The target was a mobile element protein from Gammaproteobacteria. Its site was a mostly helical surface bordered by loops, and the binder was a 93-residue minibinder. All structures and outcomes described here were computational predictions, and none came from an assay.

Target sequence: MLLKEIDQLTQKIDQLVAQVKHWRVKSEILTSVPGVGKVLAYTLLSELPELGTLNRKEIAALVGVAPMNRESGNYRGKRTIRGGRPRIRTVMFMAMMSAIQCNPVFKRYYTCLKASGKLHKVALIACMRKLIVILNTMVKNEERWCSKSA

Starting binder sequence: SEEDEAFLFTEAEARAWAEHNMPAFQANPEYYLEDMLELIEYDEDPVMRRNFLAIFRQMGRVIAARHARGEVSQAAVDLFIKAARRVRRRFGQ

Predicted starting complex, target first:
């Protein structure tokens, strides 16, 4: 009889429903940014639960878009599992590759960095740092993107 | 190893990212490919490199399908093929 399994699934579904309400609010906030679609938003919600709870330096360090002390000659500088950091960095790069074409704020910022002689990756990392800090603040304050240049 | 495998994108995830980036690729293929190759070539994290490669391979499939439908120019396809040959020489068999 599968009654025991049904009870366990029902409890998990109840927990998921409660979490879905939190995700809906956060998803709407995140996707309000031009260049941030559902794929990035859902990845952040599932793999970066710290978003909206940390300060600017902490969230940037956690994602790996700021210098990390453990990379200088130390094998302990290898990434660890912290909300899926390797996957988060990858999705942030892919999202930014799109955003520099469709979001005027990031397009201008990226273009300025490139004009100053930055390599593509360096300019993208700077843009990623700016984006994750903005998203963190928006989630913390429950505020949507307010840009009329989109 | 096995923990690293947990961080790898599935084909479906890689395909979703390839599709997501198609407008950026089509708007400026040469520029986009230069950036993508830098990500693949200069990332010191082998998990991230494998994920970028997975996305790049799926881009090839998306580009071919869209080209067959007339949605991607031959010039953009030619640029992608050039980039793919470079990736293959450095990371292929």
């Amino acid at each position: 009889m599968l009654l025991k399994e049904i009870d366990q699934l029902t409890q998990k579904i109840d927990q998921l429903v409660a979490q879905v309400k939190h995700w809906r609010v956060k998803s709407e906030i995140l996707t309000s940014v031009p260049g941030v679609g559902k794929v990035l938003a859902y990845t952040l919600l599932s793999e970066l639960p710290e978003l909206g709870t940390l300060n600017r330096k902490e969230i940037a360090a956690l994602v790996g878009v700021a210098p990390m002390n453990r990379e200088s000659g130390n094998y302990r500088g290898k990434r660890t599992i912290r909300g899926g950091r390797p996957r988060i960095r990858t999705v942030m790069f892919m999202a930014m590759m799109s955003a520099i074409q469709c979001n005027p704020v990031f397009k201008r910022y990226y273009t300025c960095l490139k004009a100053s002689g930055k390599l593509h990756k360096v300019a993208l990392i700077a843009c990623m740092r700016k984006l994750i800090v903005i998203l963190n603040t928006m989630v913390k304050n429950e505020e949507r993107w307010c840009s009329k240049s989109a | 190893s096995e923990e690293d495998e947990a961080f790898l994108f599935t084909e479906a995830e890689a395909r979703a990212w390839a599709e997501h980036n198609m407008p950026a690729f089509q708007a400026n293929p040469e520029y986009y490919l230069e950036d993508m190759l830098e990500l693949i070539e200069y990332d010191e994290d082998p998990v991230m490199r494998r994920n970028f490669l997975a996305i790049f391979r799926q881009m090839g499939r998306v580009i071919a399908a869209r080209h067959a439908r007339g949605e991607v120019s031959q010039a953009a396809v030619d640029l992608f093929i050039k980039a793919a040959r470079r990736v293959r020489r450095r990371f292929g068999q």

Each step made one mutation in the binder and compared the variant with the reference, the best design up to that point.

The first step was Phe9Tyr, at a loop residue that rested against the target's Arg87, Thr90 and Val91. It was a predicted loss for binding. The variant could not be placed reliably on the target, perhaps because the added hydroxyl was costly to bury.

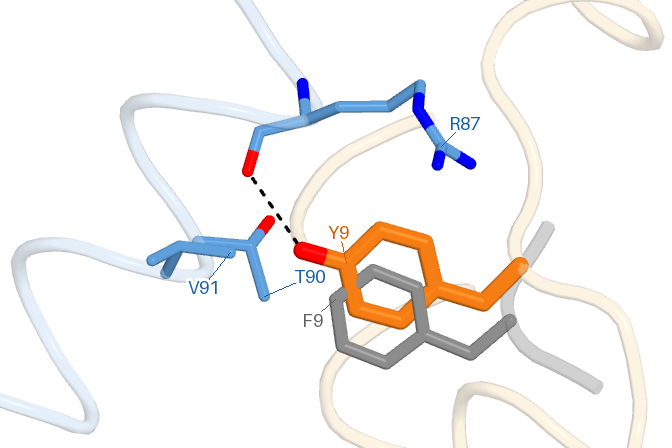
Phe9Tyr is shown with target Arg87, Thr90 and Val91, with the old side chain gray, the new one orange and the target's residues blue. Only one of the repeated predictions is pictured each time, with dashes for its possible hydrogen bonds; the description keeps to bonds found in a majority of the models.

Asp35Ser shortened a helix 3 residue that touched target Met97 and His120 and hydrogen-bonded to Tyr110 and His120. The variant showed essentially no change in computed affinity and was not kept. Serine lost only the bond to Tyr110, which suggested that this bond contributed little.

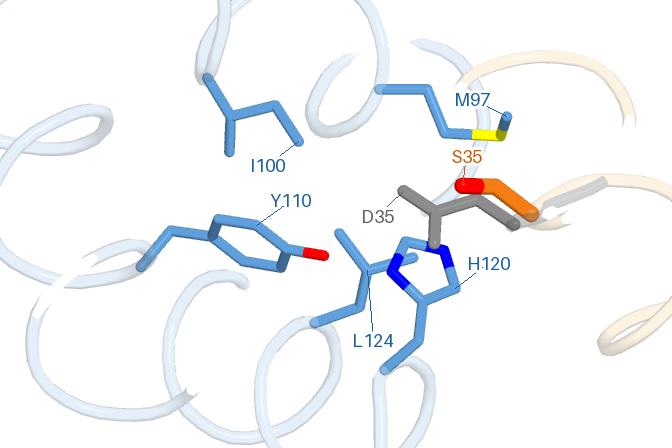
Asp35Ser is shown with target Met97, Tyr110 and His120.

Leu39Thr altered a helix 3 residue nestled against target Phe93, Met97 and Lys121. The variant was expected to bind far more weakly than the reference. No dependable complex emerged, and the shorter, more polar threonine probably could not cover this hydrophobic patch.

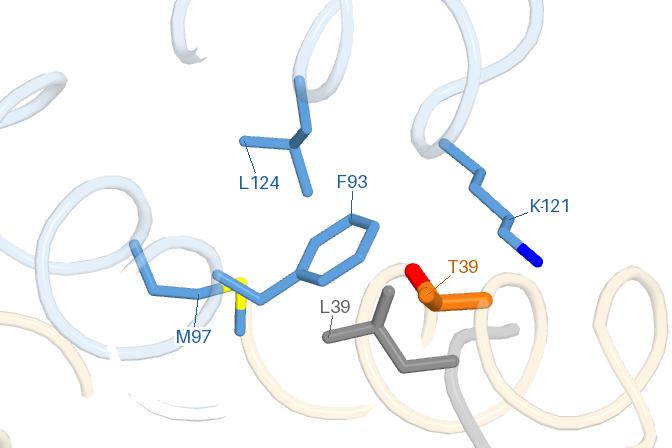
Leu39Thr is overlaid on the earlier pose, with target Phe93, Met97 and Lys121.

Glu38Lys reversed the charge of the neighboring residue, which leaned on target His120 and hydrogen-bonded to the backbone of Lys121. The prediction was that it greatly weakened binding. Its placement was uncertain, but lysine could not accept a backbone hydrogen bond and may have been repelled by target Lys114 and Lys121.

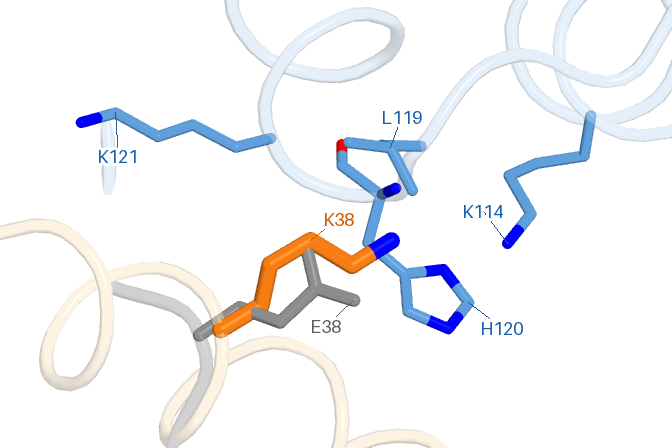
Glu38Lys is overlaid on the earlier pose, with target Lys114, His120 and Lys121.

Phe9Trp returned to the ring lying on target Arg87, Thr90 and Val91. Modelled binding was much looser than the reference's. Again no trustworthy arrangement was found. Since tyrosine and tryptophan were both larger than phenylalanine, limited room was a plausible shared cause.

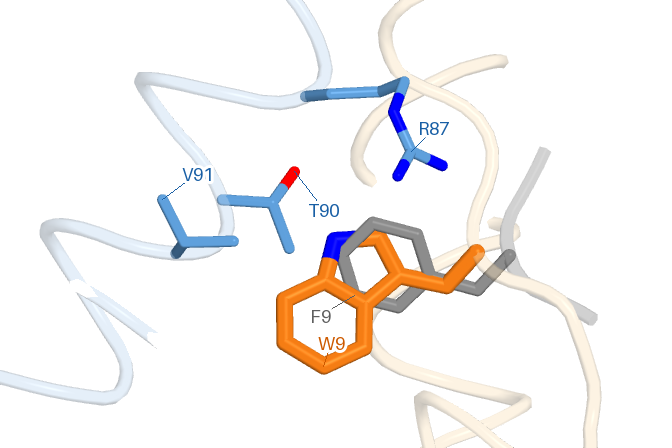
Phe9Trp is overlaid on the earlier pose, with target Arg87, Thr90 and Val91.

Val47Ser replaced a helix 4 residue in contact with target Pro86. In the predictions, this binder performed like the reference, which stayed in place. Serine only grazed Pro86, while binder Asn51 gained a contact with target Thr90 and binder Phe9 lost one with Val91. The valine's contact appeared dispensable.

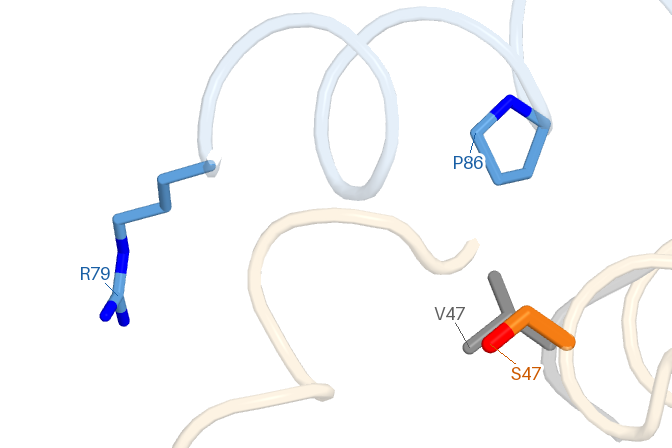
Val47Ser is shown with target Arg79 and Pro86.

His20Arg lengthened a helix 2 residue that lightly brushed target Gly35, Met94, Ala95 and Ser98. It was a large predicted loss for binding. The variant had no well-defined position on the target, possibly because the space around the histidine could not hold a long, charged side chain.

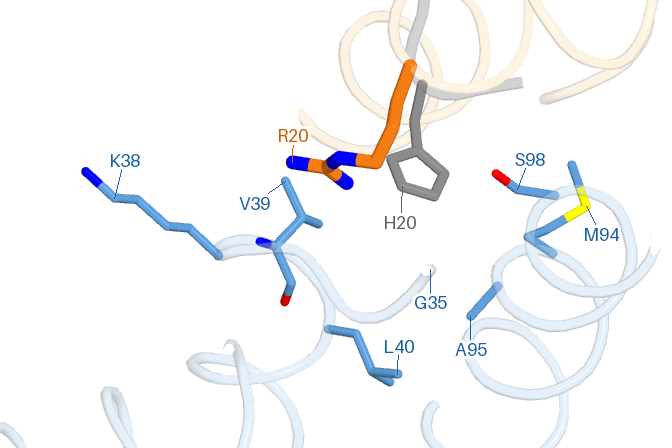
His20Arg is overlaid on the earlier pose, with target Gly35, Met94, Ala95 and Ser98.

Asp45Lys reversed the charge of a loop residue that only just reached target Pro86. Computed affinity was about the same, and the mutation was set aside. Lysine settled against Pro86, and binder Tyr42 met target Lys121. The position was probably exposed enough to accept either charge.

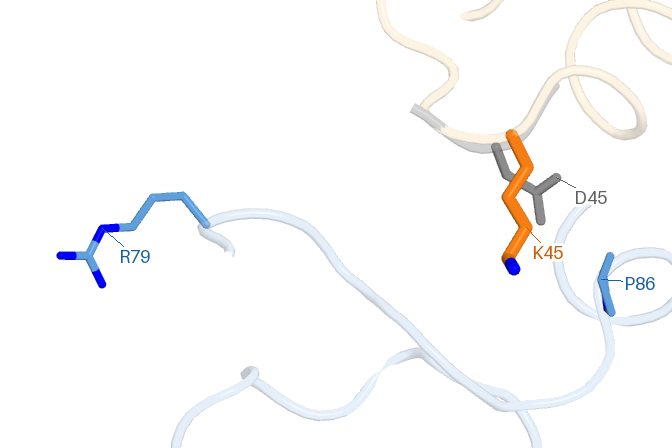
Asp45Lys is shown with target Arg79 and Pro86.

Trp17Ile shrank a helix 2 residue that spanned target Val39, Leu40, Val91, Met94 and Ala95. The variant was expected to bind more tightly and became the reference. Isoleucine retained only Val39 and Met94. Elsewhere, binder His20 gained a hydrogen bond to the backbone of target Gly35, binder Asn51 reached Thr90, and binder Leu39 lost contact with Lys121. The smaller hydrophobic side chain may have let helix 2 sit more favorably against the target.

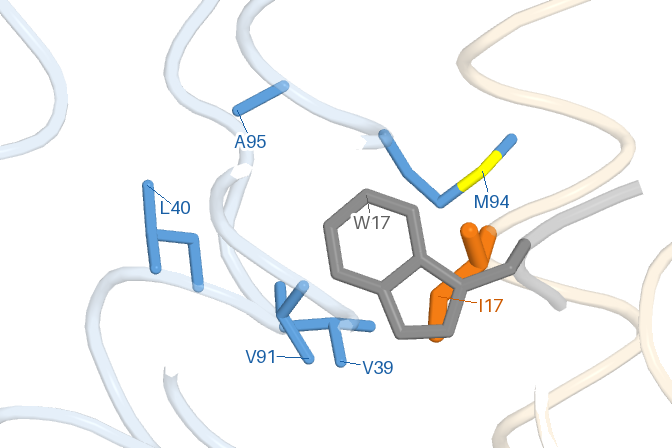
Trp17Ile is shown with target Val39, Leu40, Val91, Met94 and Ala95.

On this background, Ala6Trp enlarged a helix 1 residue that scarcely contacted target Arg87. Modelled binding was far looser than the reference's. There was no reliable complex to inspect, although crowding near Arg87 was a reasonable guess.

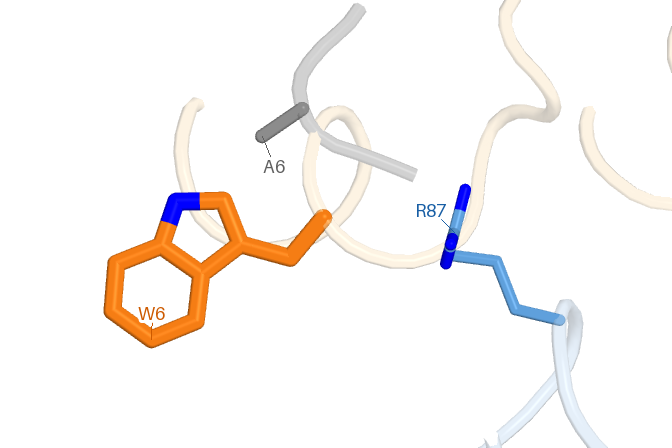
Ala6Trp is overlaid on the earlier pose, with target Arg87.

His20Arg was then repeated, with the histidine now hydrogen-bonded to the backbone of target Gly35. This binder was predicted to underperform the reference by a wide margin. Its placement was again unresolved, suggesting that the smaller residue at binder position 17 had not made room for arginine.

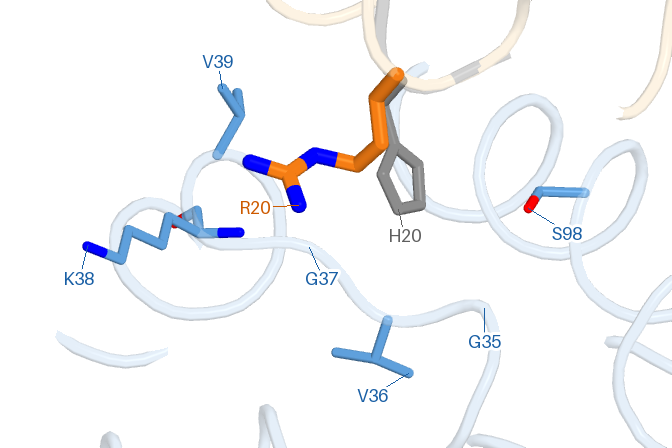
His20Arg is overlaid on the earlier pose, with target Gly35, Val36, Gly37 and Ser98.

Phe7Gln put a polar side chain in helix 1, where the ring had lain against target Arg87. It was a predicted gain for binding, and the reference became Trp17Ile+Phe7Gln. Glutamine still touched Arg87, while binder Val47 and Asn51 lost their respective contacts with target Pro86 and Thr90. The contacts did not explain the gain, though an amide may have suited this charged neighborhood better.

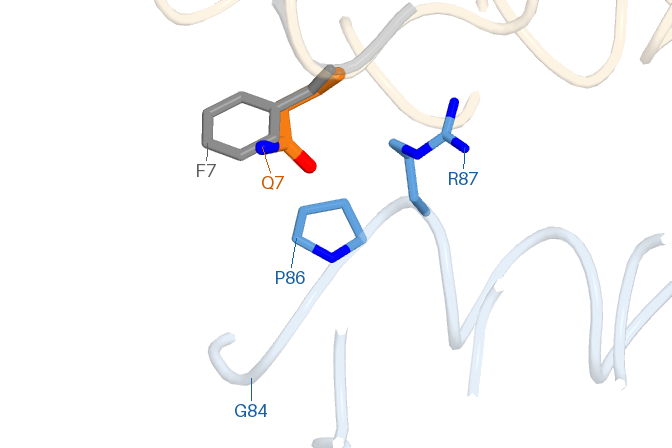
Phe7Gln is shown with target Gly84, Pro86 and Arg87.

Ala24Tyr enlarged a helix 2 residue that touched target Gln101. The variant showed a large loss in computed affinity. Tyrosine reached target Ser98, Gln101 and Cys102, and binder Val47 and Asn51 regained their contacts. However, hydrogen bonds from binder Asn21 to the target Met94 backbone and from binder Asp35 to Tyr110 disappeared, as did the packing of binder His20 against Gly35. The bulky ring probably shifted the binder out of its earlier fit.

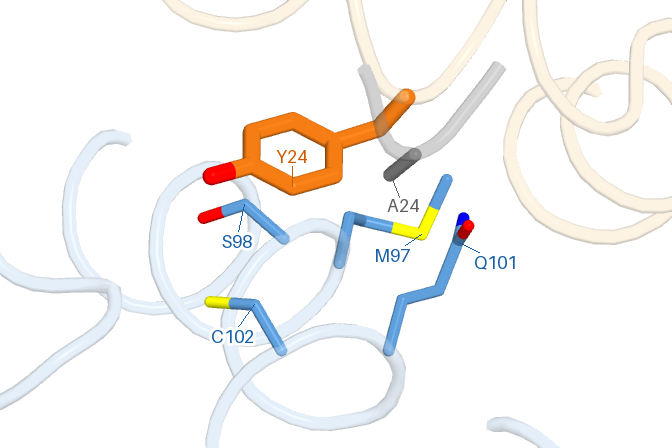
Ala24Tyr is shown with target Ser98, Gln101 and Cys102.

Phe52Thr removed a helix 4 ring that covered target Thr90, Phe93 and Met94. The prediction was that it sharply weakened binding. Threonine merely skimmed Thr90, and renewed contacts from binder Val47 and Asn51 apparently could not replace the lost hydrophobic packing.

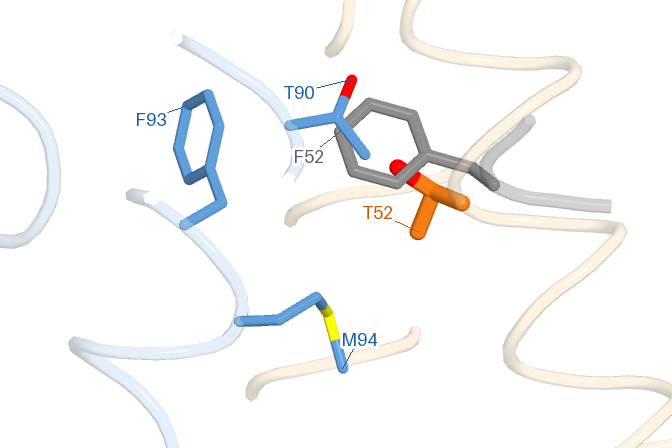
Phe52Thr is shown with target Thr90, Phe93 and Met94.

Asp35Ile revisited the aspartate that lay against target Met97 and His120 and hydrogen-bonded to Tyr110 and His120. Modelled binding was far tighter, and the variant became the reference. Isoleucine kept both packing partners without the hydrogen bonds. Binder Ala27 now touched target Gln101, binder Tyr31 touched His120, and binder Glu34 hydrogen-bonded to His120. Binder His20 and Leu39 lost packing against target Gly35 and Met97, respectively. Since serine had been neutral on the starting background, the gain probably came from added hydrophobic bulk more than from removal of the charge.

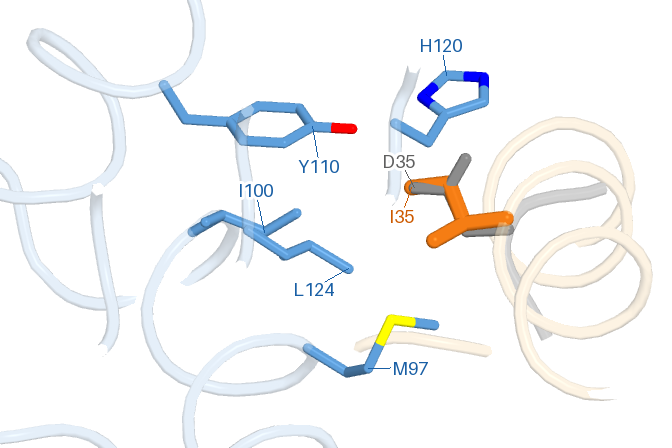
Asp35Ile is shown with target Met97, Ile100, Tyr110, His120 and Leu124.

The best design overall was Phe7Gln+Trp17Ile+Asp35Ile. Its interface was modelled with confidence, and it was predicted to bind far better than the start.

Final binder sequence: SEEDEAQLFTEAEARAIAEHNMPAFQANPEYYLEIMLELIEYDEDPVMRRNFLAIFRQMGRVIAARHARGEVSQAAVDLFIKAARRVRRRFGQ

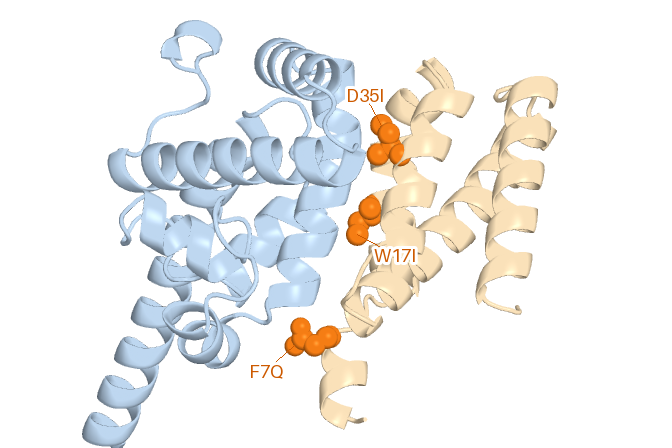
The final complex is shown with the target pale blue, the binder pale orange and the side chains that differ from the start as orange spheres.

The predictions favored a binder that covered the target's Phe93, Met94 and Met97 with well-fitted hydrophobic side chains: leucine at binder position 39, phenylalanine at 52, and isoleucine at 17 and 35. Beside this core, they favored phenylalanine at binder position 9 against target Thr90 and Val91. Polar residues completed the interface, with binder Glu38 and His20 hydrogen-bonding to the target's backbone, and binder Gln7 and the untested Glu13 meeting target Arg87. Binder positions 45 and 47 tolerated the mutations tried. The predictions disfavored extra bulk at binder positions 6, 9, 20 and 24, a positive charge at 38, and small polar side chains at 39 and 52.